Designing a nanobody against a staphylococcal enterotoxin family protein

The nanobody covers a surface of a Staphylococcus enterotoxin family protein where hydrophobic strand residues lie beside polar, charged loops. Every structure here, and every gain, loss or tie, is computed rather than measured.

Target: MTHDLLFHDMFLNDASKKDFKVEFENEALSNEFINKNIDIYAGSYSYECHGGETNKTQCSYGGVTLSDNNKYDDYKNIPCNLWIDGHQTEIELTAVKTKKKIVTIQELDVQLRNYLSEKYKLYEKGGDIVKGYVKYHNDDEKNVEYDFYNLNGEYGHEVLKMYADNKTINSDKLHLDIYLFKS

Starting nanobody: QVQLVESGGGLVQPGGSLRLSCAASGSTYIPFLMGWYRQAPGKQRELVAHILSSGRLYYADSVKGRFTISRDNAKNTVYLQMNSLKPEDTAVYYCNERSSRRDDDDPGLIRISNSWGQGTQVTVSS

Backbone model:
Amino acid sequence: MTHDLLFHDMFLNDASKKDFKVEFENEALSNEFINKNIDIYAGSYSYECHGGETNKTQCSYGGVTLSDNNKYDDYKNIPCNLWIDGHQTEIELTAVKTKKKIVTIQELDVQLRNYLSEKYKLYEKGGDIVKGYVKYHNDDEKNVEYDFYNLNGEYGHEVLKMYADNKTINSDKLHLDIYLFKS
Amino acid sequence: QVQLVESGGGLVQPGGSLRLSCAASGSTYIPFLMGWYRQAPGKQRELVAHILSSGRLYYADSVKGRFTISRDNAKNTVYLQMNSLKPEDTAVYYCNERSSRRDDDDPGLIRISNSWGQGTQVTVSS
């Protein structure tokens, strides 16, 4: 039994074909998407994996939503508040955005980590930030909280596995509070 | 919108042959998979055969050696040649296509489209 969606010969970039695998925490999650119109947010975040059948397999964890009736006409910028050492700091309006009504936390979290990494050298040697976390506030549900430094290295497999639960959130009822610390 | 147009279904005696065709229109992308499913009364829809854009094939055990799938990528058309038909092949046969594309604005976002035809009846008299 596999907890995966596996696509053979998928055209990712209109160039070479690749096998693509999305791993989920359990079969019930993956079964929701079988034979459906879906969106996968993992094309630039995936990694080469050994799938047993082909040496061209790209892998990711979660990041899947149904496509039907799940799209706004334009990007929705997700409200973000940033504190560095307790001081509220400007964050670009477009740092985290989506066109989806129901969006995976993975899609938002990858964008946020990319933005913070570029702006503050979040994971680079010589960067000033040593600790941080984000809270995903949803009006109707418990907050989701991720620690930016429970990871060893950028894009490590342990990090990617936390997205396997494919947790989703309503983009219309969401804001992020982000806390970074230099010491 | 992708539209799948099926043809070739009908009534046939056991041992006979039919050729199903399915032409796709409304898309400029080559699908990575084209295939056929079937659903008999009181049963779940099952995969019969598919062909990947690479030419790799799959056949259900129940049809191996009797059915042949092929595709014309230039025409986005898939064919199912059905020989030595048996009463248990009686079902509605559905054409299926799967394609992918990157979002115009976000290259990390991949959309998988899964399109179905309306189905064509194949009846093998017993």

Numbering is sequential along each chain. Substituted residues are the binder's, and the partners they contact are the target's. Each design modifies the baseline, the best design so far.

1. Problem: Leu52 in CDR2 rests against His8 and Asp9, while Ser100 in CDR3 touches Met10 and hydrogen-bonds to the Phe11 backbone. What do L52R and S100A do? Solution: Predicted affinity rises, and both enter the baseline. Ala100 keeps only Met10, but Arg52 adds salt bridges to Asp9 and Glu53, probably suiting this acidic patch.

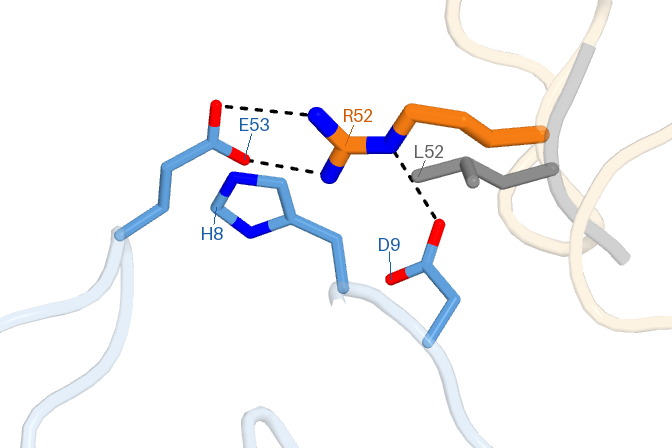
L52R beside target His8, Asp9 and Glu53, with the old side chain gray, the new orange and target residues blue. Throughout, dashed lines are the polar contacts of just the one model drawn; the discussion ignores those that don't recur across predictions.

2. Problem: In CDR1, Tyr29 has no stable partner and Phe32 touches Phe7, Asp9 and Met10. Arg52 pairs with Asp9 and Glu53. How do Y29L, F32R and R52D fare? Solution: The design ranks worse. Leu29 stays unengaged, Arg32 loses the packing, and Asp52 faces Asp9, likely turning attraction into repulsion.

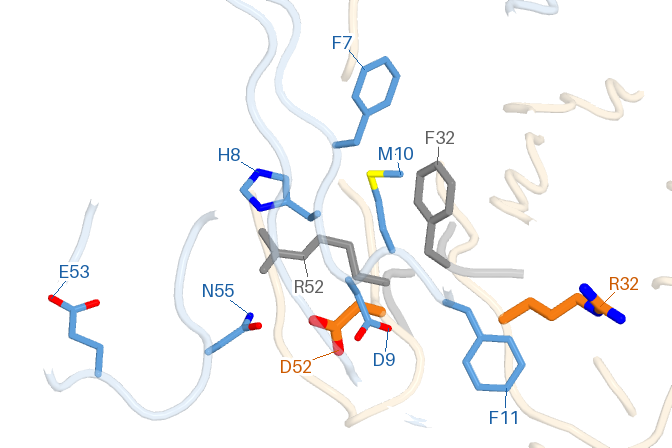
R52D and F32R near target Phe7, Asp9, Met10 and Glu53.

3. Problem: Ser54 in CDR2 hydrogen-bonds to Asp9. Asn114 in CDR3 touches Asn35 and bonds through its backbone to Asn37. What follows from S54D and N114F? Solution: Predicted affinity falls. Phe114 preserves those contacts, so the likelier cause is Asp54 placing negative charge beside Asp9.

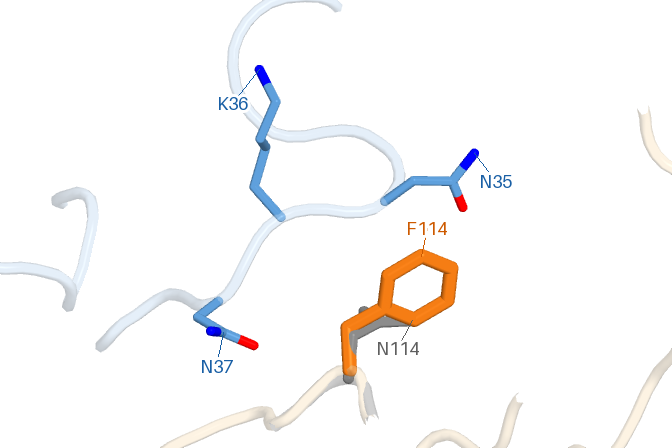
N114F with target Asn35, Lys36 and Asn37.

4. Problem: In CDR3, Asp105 forms a salt bridge with Lys99, and Leu109 lies against Asp39, Tyr41 and Lys100. What about D105V with L109K? Solution: Predicted affinity is far lower, and the complex cannot be modelled reliably. Removing an acid and adding a base near target lysines may be responsible.

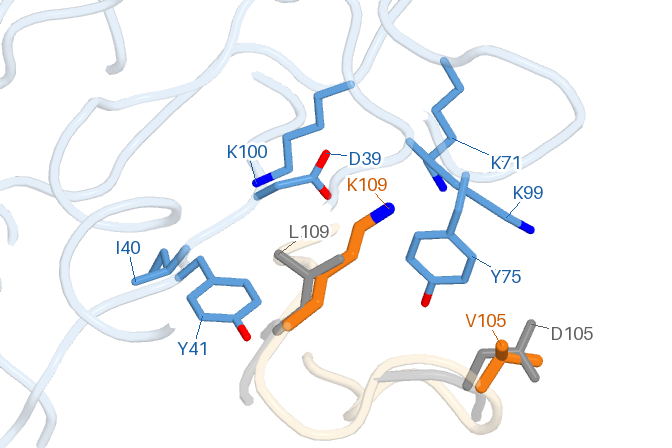
L109K and D105V near target Tyr41, Lys99 and Lys100.

5. Problem: Arg56 in CDR2 pairs with Glu53, and Asn114 contacts Asn35 and Asn37. How do R56K and N114D compare? Solution: They are predicted to weaken binding. Lys56 retains the salt bridge and Asp114 the backbone bond, but the lost Asn35 packing may matter.

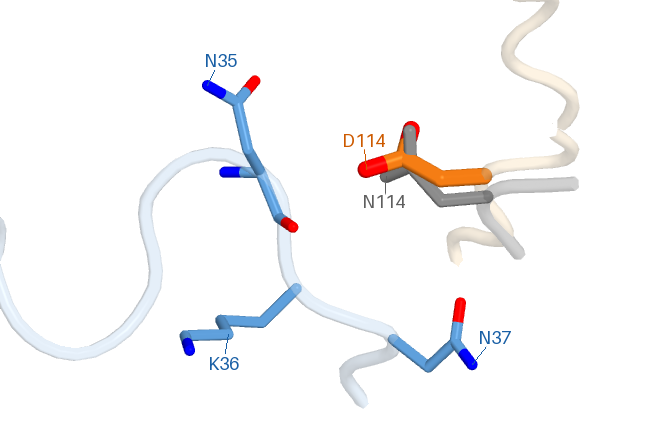
N114D beside target Asn35, Lys36 and Asn37.

6. Problem: In CDR3, Arg101 grazes Leu12, Arg102 packs against it, and Asp106 sits near the similarly charged Glu107. What do R101G, R102T and D106S bring? Solution: The design ranks worse, although Thr102 hydrogen-bonds to Asn13 and the charge conflict disappears. Binder Gly108 loses its backbone bond to Ala42, so the more flexible loop may sit less well.

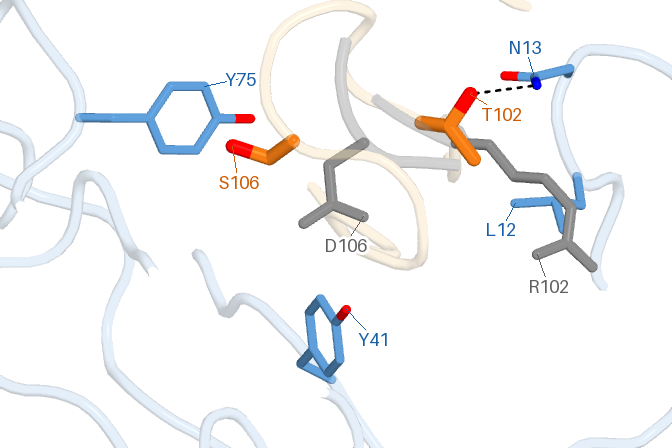
R102T and D106S with target Leu12, Asn13 and Tyr75.

7. Problem: Arg52 bridges Asp9 and Glu53. Ile112 in CDR3 nestles among Phe7, Met10, Ile38 and Ile40, pairing its backbone with Ile38. What happens with R52N and I112L? Solution: Predicted affinity falls sharply, leaving no trustworthy binding geometry. Lost charge, altered side-chain branching or both could be responsible.

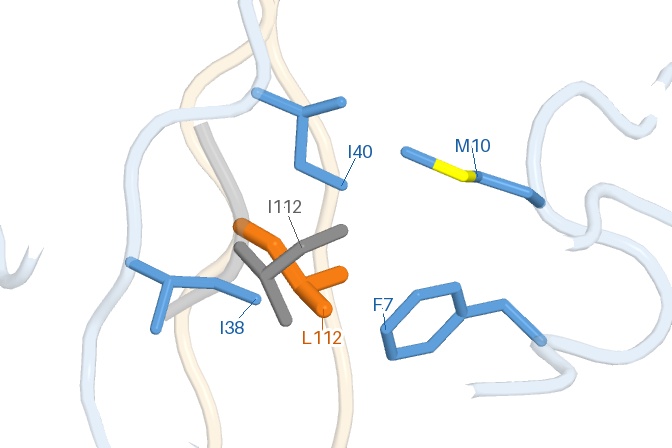
I112L among target Phe7, Met10, Ile38 and Ile40.

8. Problem: Arg52 meets the acidic patch, Arg102 touches Leu12, and Ile112 occupies the hydrophobic cluster. How does R52N fare with R102Y and I112T? Solution: This ranks far worse, again without a reliable pose. Threonine is branched like isoleucine but smaller and polar, plausibly a poor fit, though the three effects cannot be separated.

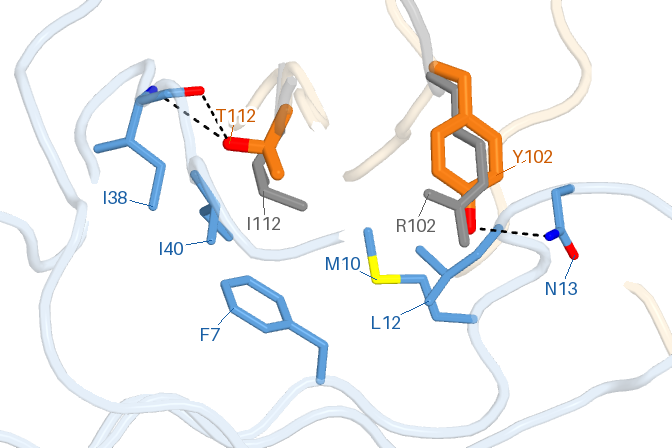
I112T and R102Y near target Phe7, Leu12, Asn13 and Ile40.

9. Problem: In CDR3, Arg111 pairs with Asp39 but lies near the positive Lys71, while Ser113 only brushes Asn37. What do R111H and S113R change? Solution: Predicted affinity is higher, and both join the baseline. His111 hydrogen-bonds to Asp39. Arg113 takes over the salt bridge, packs against Asn37, and hydrogen-bonds to Ser67 and the Ile38 backbone. Moving the charge probably preserves attraction while easing repulsion from Lys71.

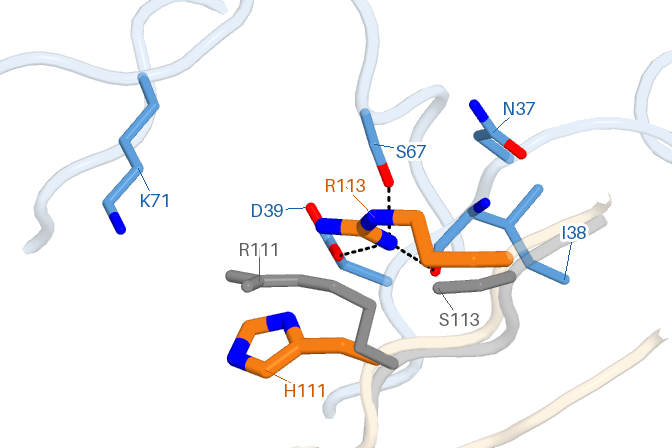
R111H and S113R with target Asn37, Asp39, Ser67 and Lys71.

10. Problem: Arg101 has no lasting contact, whereas Asp105 touches Tyr75 and pairs with Lys99. What comes of R101T and D105S? Solution: Predicted affinity falls. Thr101 remains unengaged and Ser105 keeps Tyr75, pointing to the missing salt bridge as the likely cost.

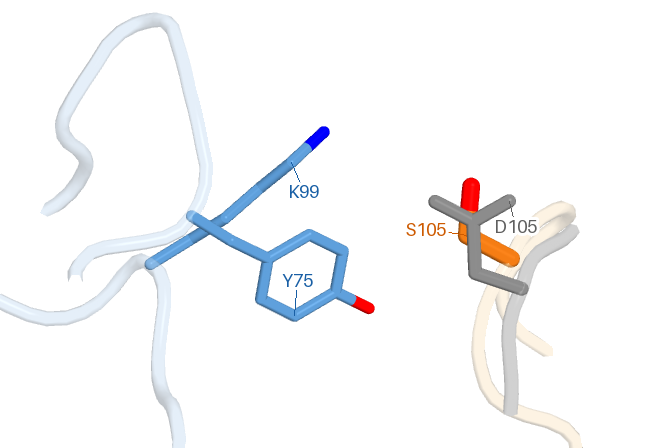
D105S beside target Tyr75 and Lys99.

11. Problem: Ala100 touches Met10, Ile110 in CDR3 touches Met10 and Phe20, and Ile112 sits in the hydrophobic cluster. How do A100I, I110W and I112S rank? Solution: Far worse. Backbone pairing survives and Ile100 still meets Met10, but Trp110 loses Phe20, and Ser112 loses Met10 and Ile40. Side-chain fit appears to matter beyond the backbone bonds.

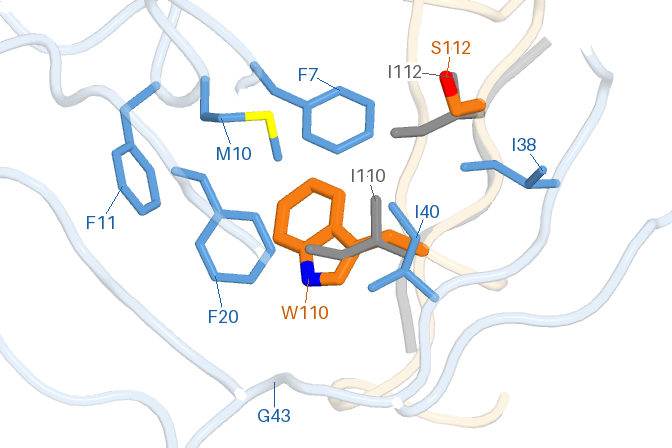
I110W and I112S among target Phe7, Met10, Phe20 and Ile40.

12. Problem: Ile30 in CDR1 touches Phe11, Ser54 hydrogen-bonds to Asp9, and Leu109 touches Tyr41. What is the effect of I30H, S54N and L109I? Solution: Predicted affinity is essentially unchanged, and the baseline stays. His30 and Ile109 keep their partners, while Asn54 merely packs against Asp9, suggesting that the serine's hydrogen bonds are dispensable.

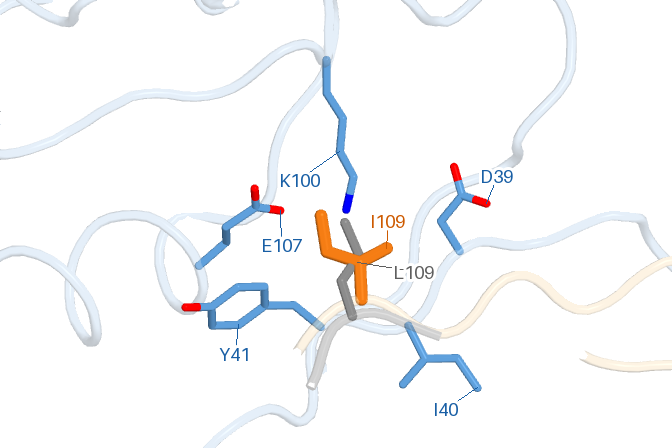
L109I near target Asp39, Tyr41 and Lys100.

13. Problem: Ala100 and Ile112 both touch Met10, and Ile112 also reaches Phe7, Ile38 and Ile40. What do A100G and I112F do? Solution: They are predicted to weaken binding. Gly100 loses contact, and Phe112 gives up Met10 and Ile40. A flat ring may fit the cluster less closely.

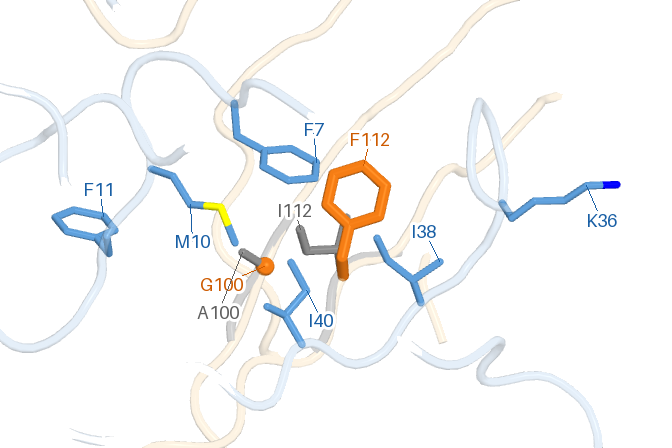
I112F and A100G near target Phe7, Met10, Ile38 and Ile40.

14. Problem: Neither Arg102 nor its CDR3 neighbor Asp103 has a steady partner in this baseline. Do R102K and D103S matter? Solution: Predicted affinity is lower. Lys102 gains Leu12, Ser103 stays unengaged, and binder Asp106 approaches Glu107 again. These contacts offer no clear explanation.

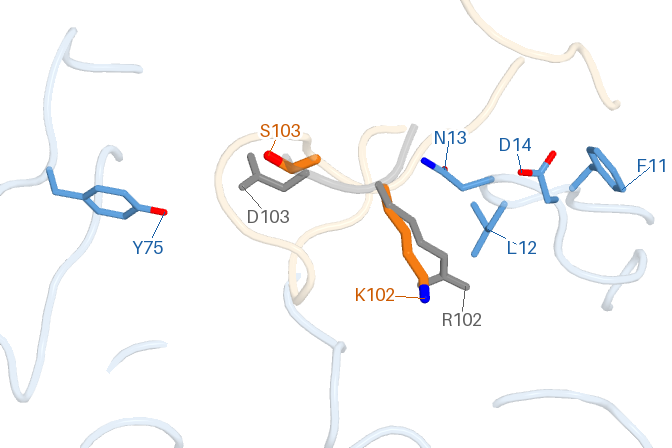
R102K and D103S near target Leu12, Asn13 and Tyr75.

15. Problem: Arg98 in CDR3 touches Phe7, Ala100 touches Met10, and Arg102 is unengaged. What results from R98Q, A100S and R102Y? Solution: The design ranks better and becomes the baseline. Gln98 only skims Phe7 and Asn35, Ser100 keeps Met10, and binder Ile112 loses it. Tyr102 settles against Leu12 and Asn13. That packing may help, although R102Y also appeared in design 8 and is never tested alone.

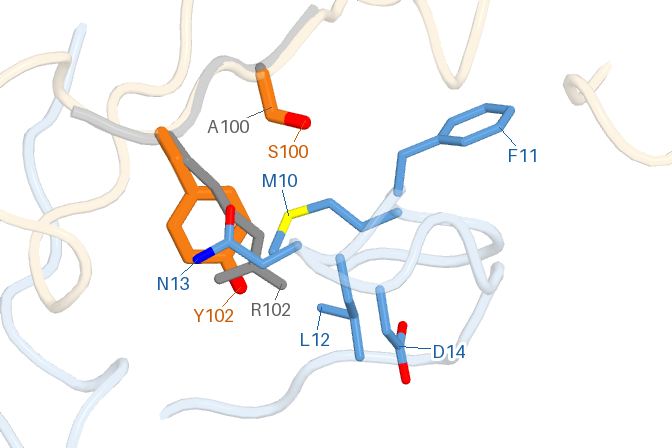
R102Y and A100S with target Met10, Leu12 and Asn13.

16. Problem: Phe32 packs against Phe7 and Met10, and Ile112 against Phe7, Ile38 and Ile40. How do F32W and I112Y fare? Solution: Predicted affinity drops steeply. Trp32 exchanges Met10 for Asp9, Tyr112 loses Ile40, and binder Ile110 loses Phe20. The larger rings probably disturb the fit.

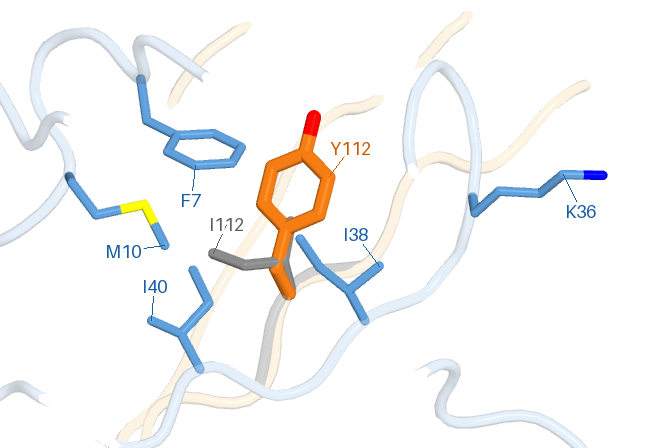
I112Y among target Phe7, Met10, Ile38 and Ile40.

17. Problem: Asp103 grazes Tyr75, while Arg113 engages Asn37, Asp39 and Ser67. What about D103E with R113Y? Solution: The design ranks far worse. Glu103 has no steady partner, Tyr113 just brushes Asn37, and binder Asp105 loses Lys99. The missing salt bridges likely explain much of the decline.

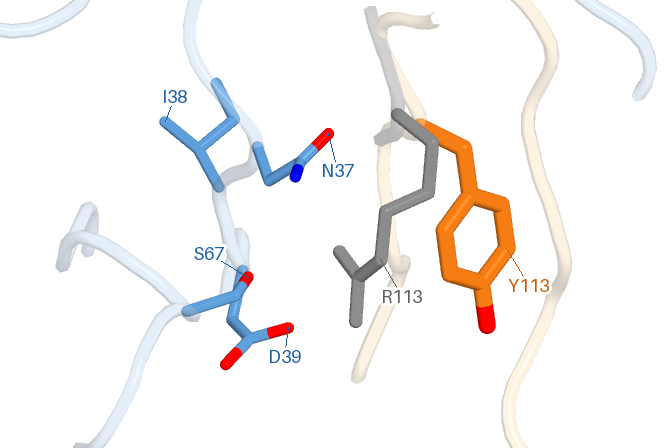
R113Y beside target Asn37, Asp39 and Ser67.

Design 15 is the best overall, with far higher predicted affinity than the start and a confidently modelled interface. It carries L52R, R98Q, R102Y, R111H and S113R, with position 100 back to serine.

Final nanobody: QVQLVESGGGLVQPGGSLRLSCAASGSTYIPFLMGWYRQAPGKQRELVAHIRSSGRLYYADSVKGRFTISRDNAKNTVYLQMNSLKPEDTAVYYCNEQSSRYDDDDPGLIHIRNSWGQGTQVTVSS

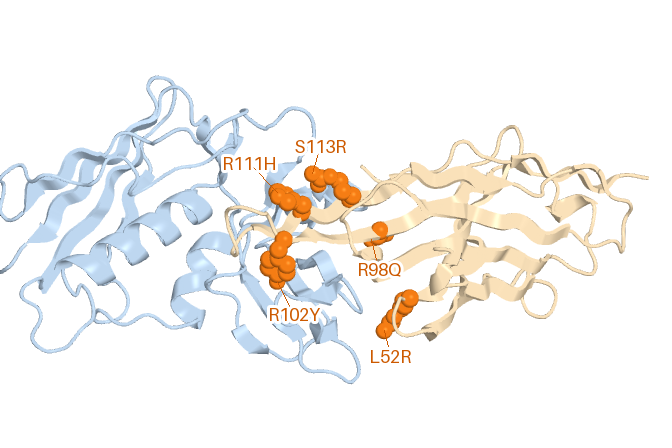
The final complex, with the target pale blue, the binder pale orange and side chains that differ from the start as orange spheres.

What does this target want? The predictions favor a CDR3 that pairs its backbone with target Ile38, Ile40, Ala42 and Gly43, while binder Ile110, Ile112 and Phe32 cover the hydrophobic patch around Phe7, Met10 and Phe20. Every design replacing Ile112 ranks worse, though always alongside other substitutions.

Around that core, they favor binder Arg52 facing Asp9 and Glu53, Arg113 with His111 facing Asp39, and Asp105 facing Lys99. Alanine or serine suits binder position 100, and tyrosine at 102 may add useful packing. They disfavor acids at binder positions 52 and 54, loss of those salt bridges, and larger rings or small polar side chains in place of the core isoleucines.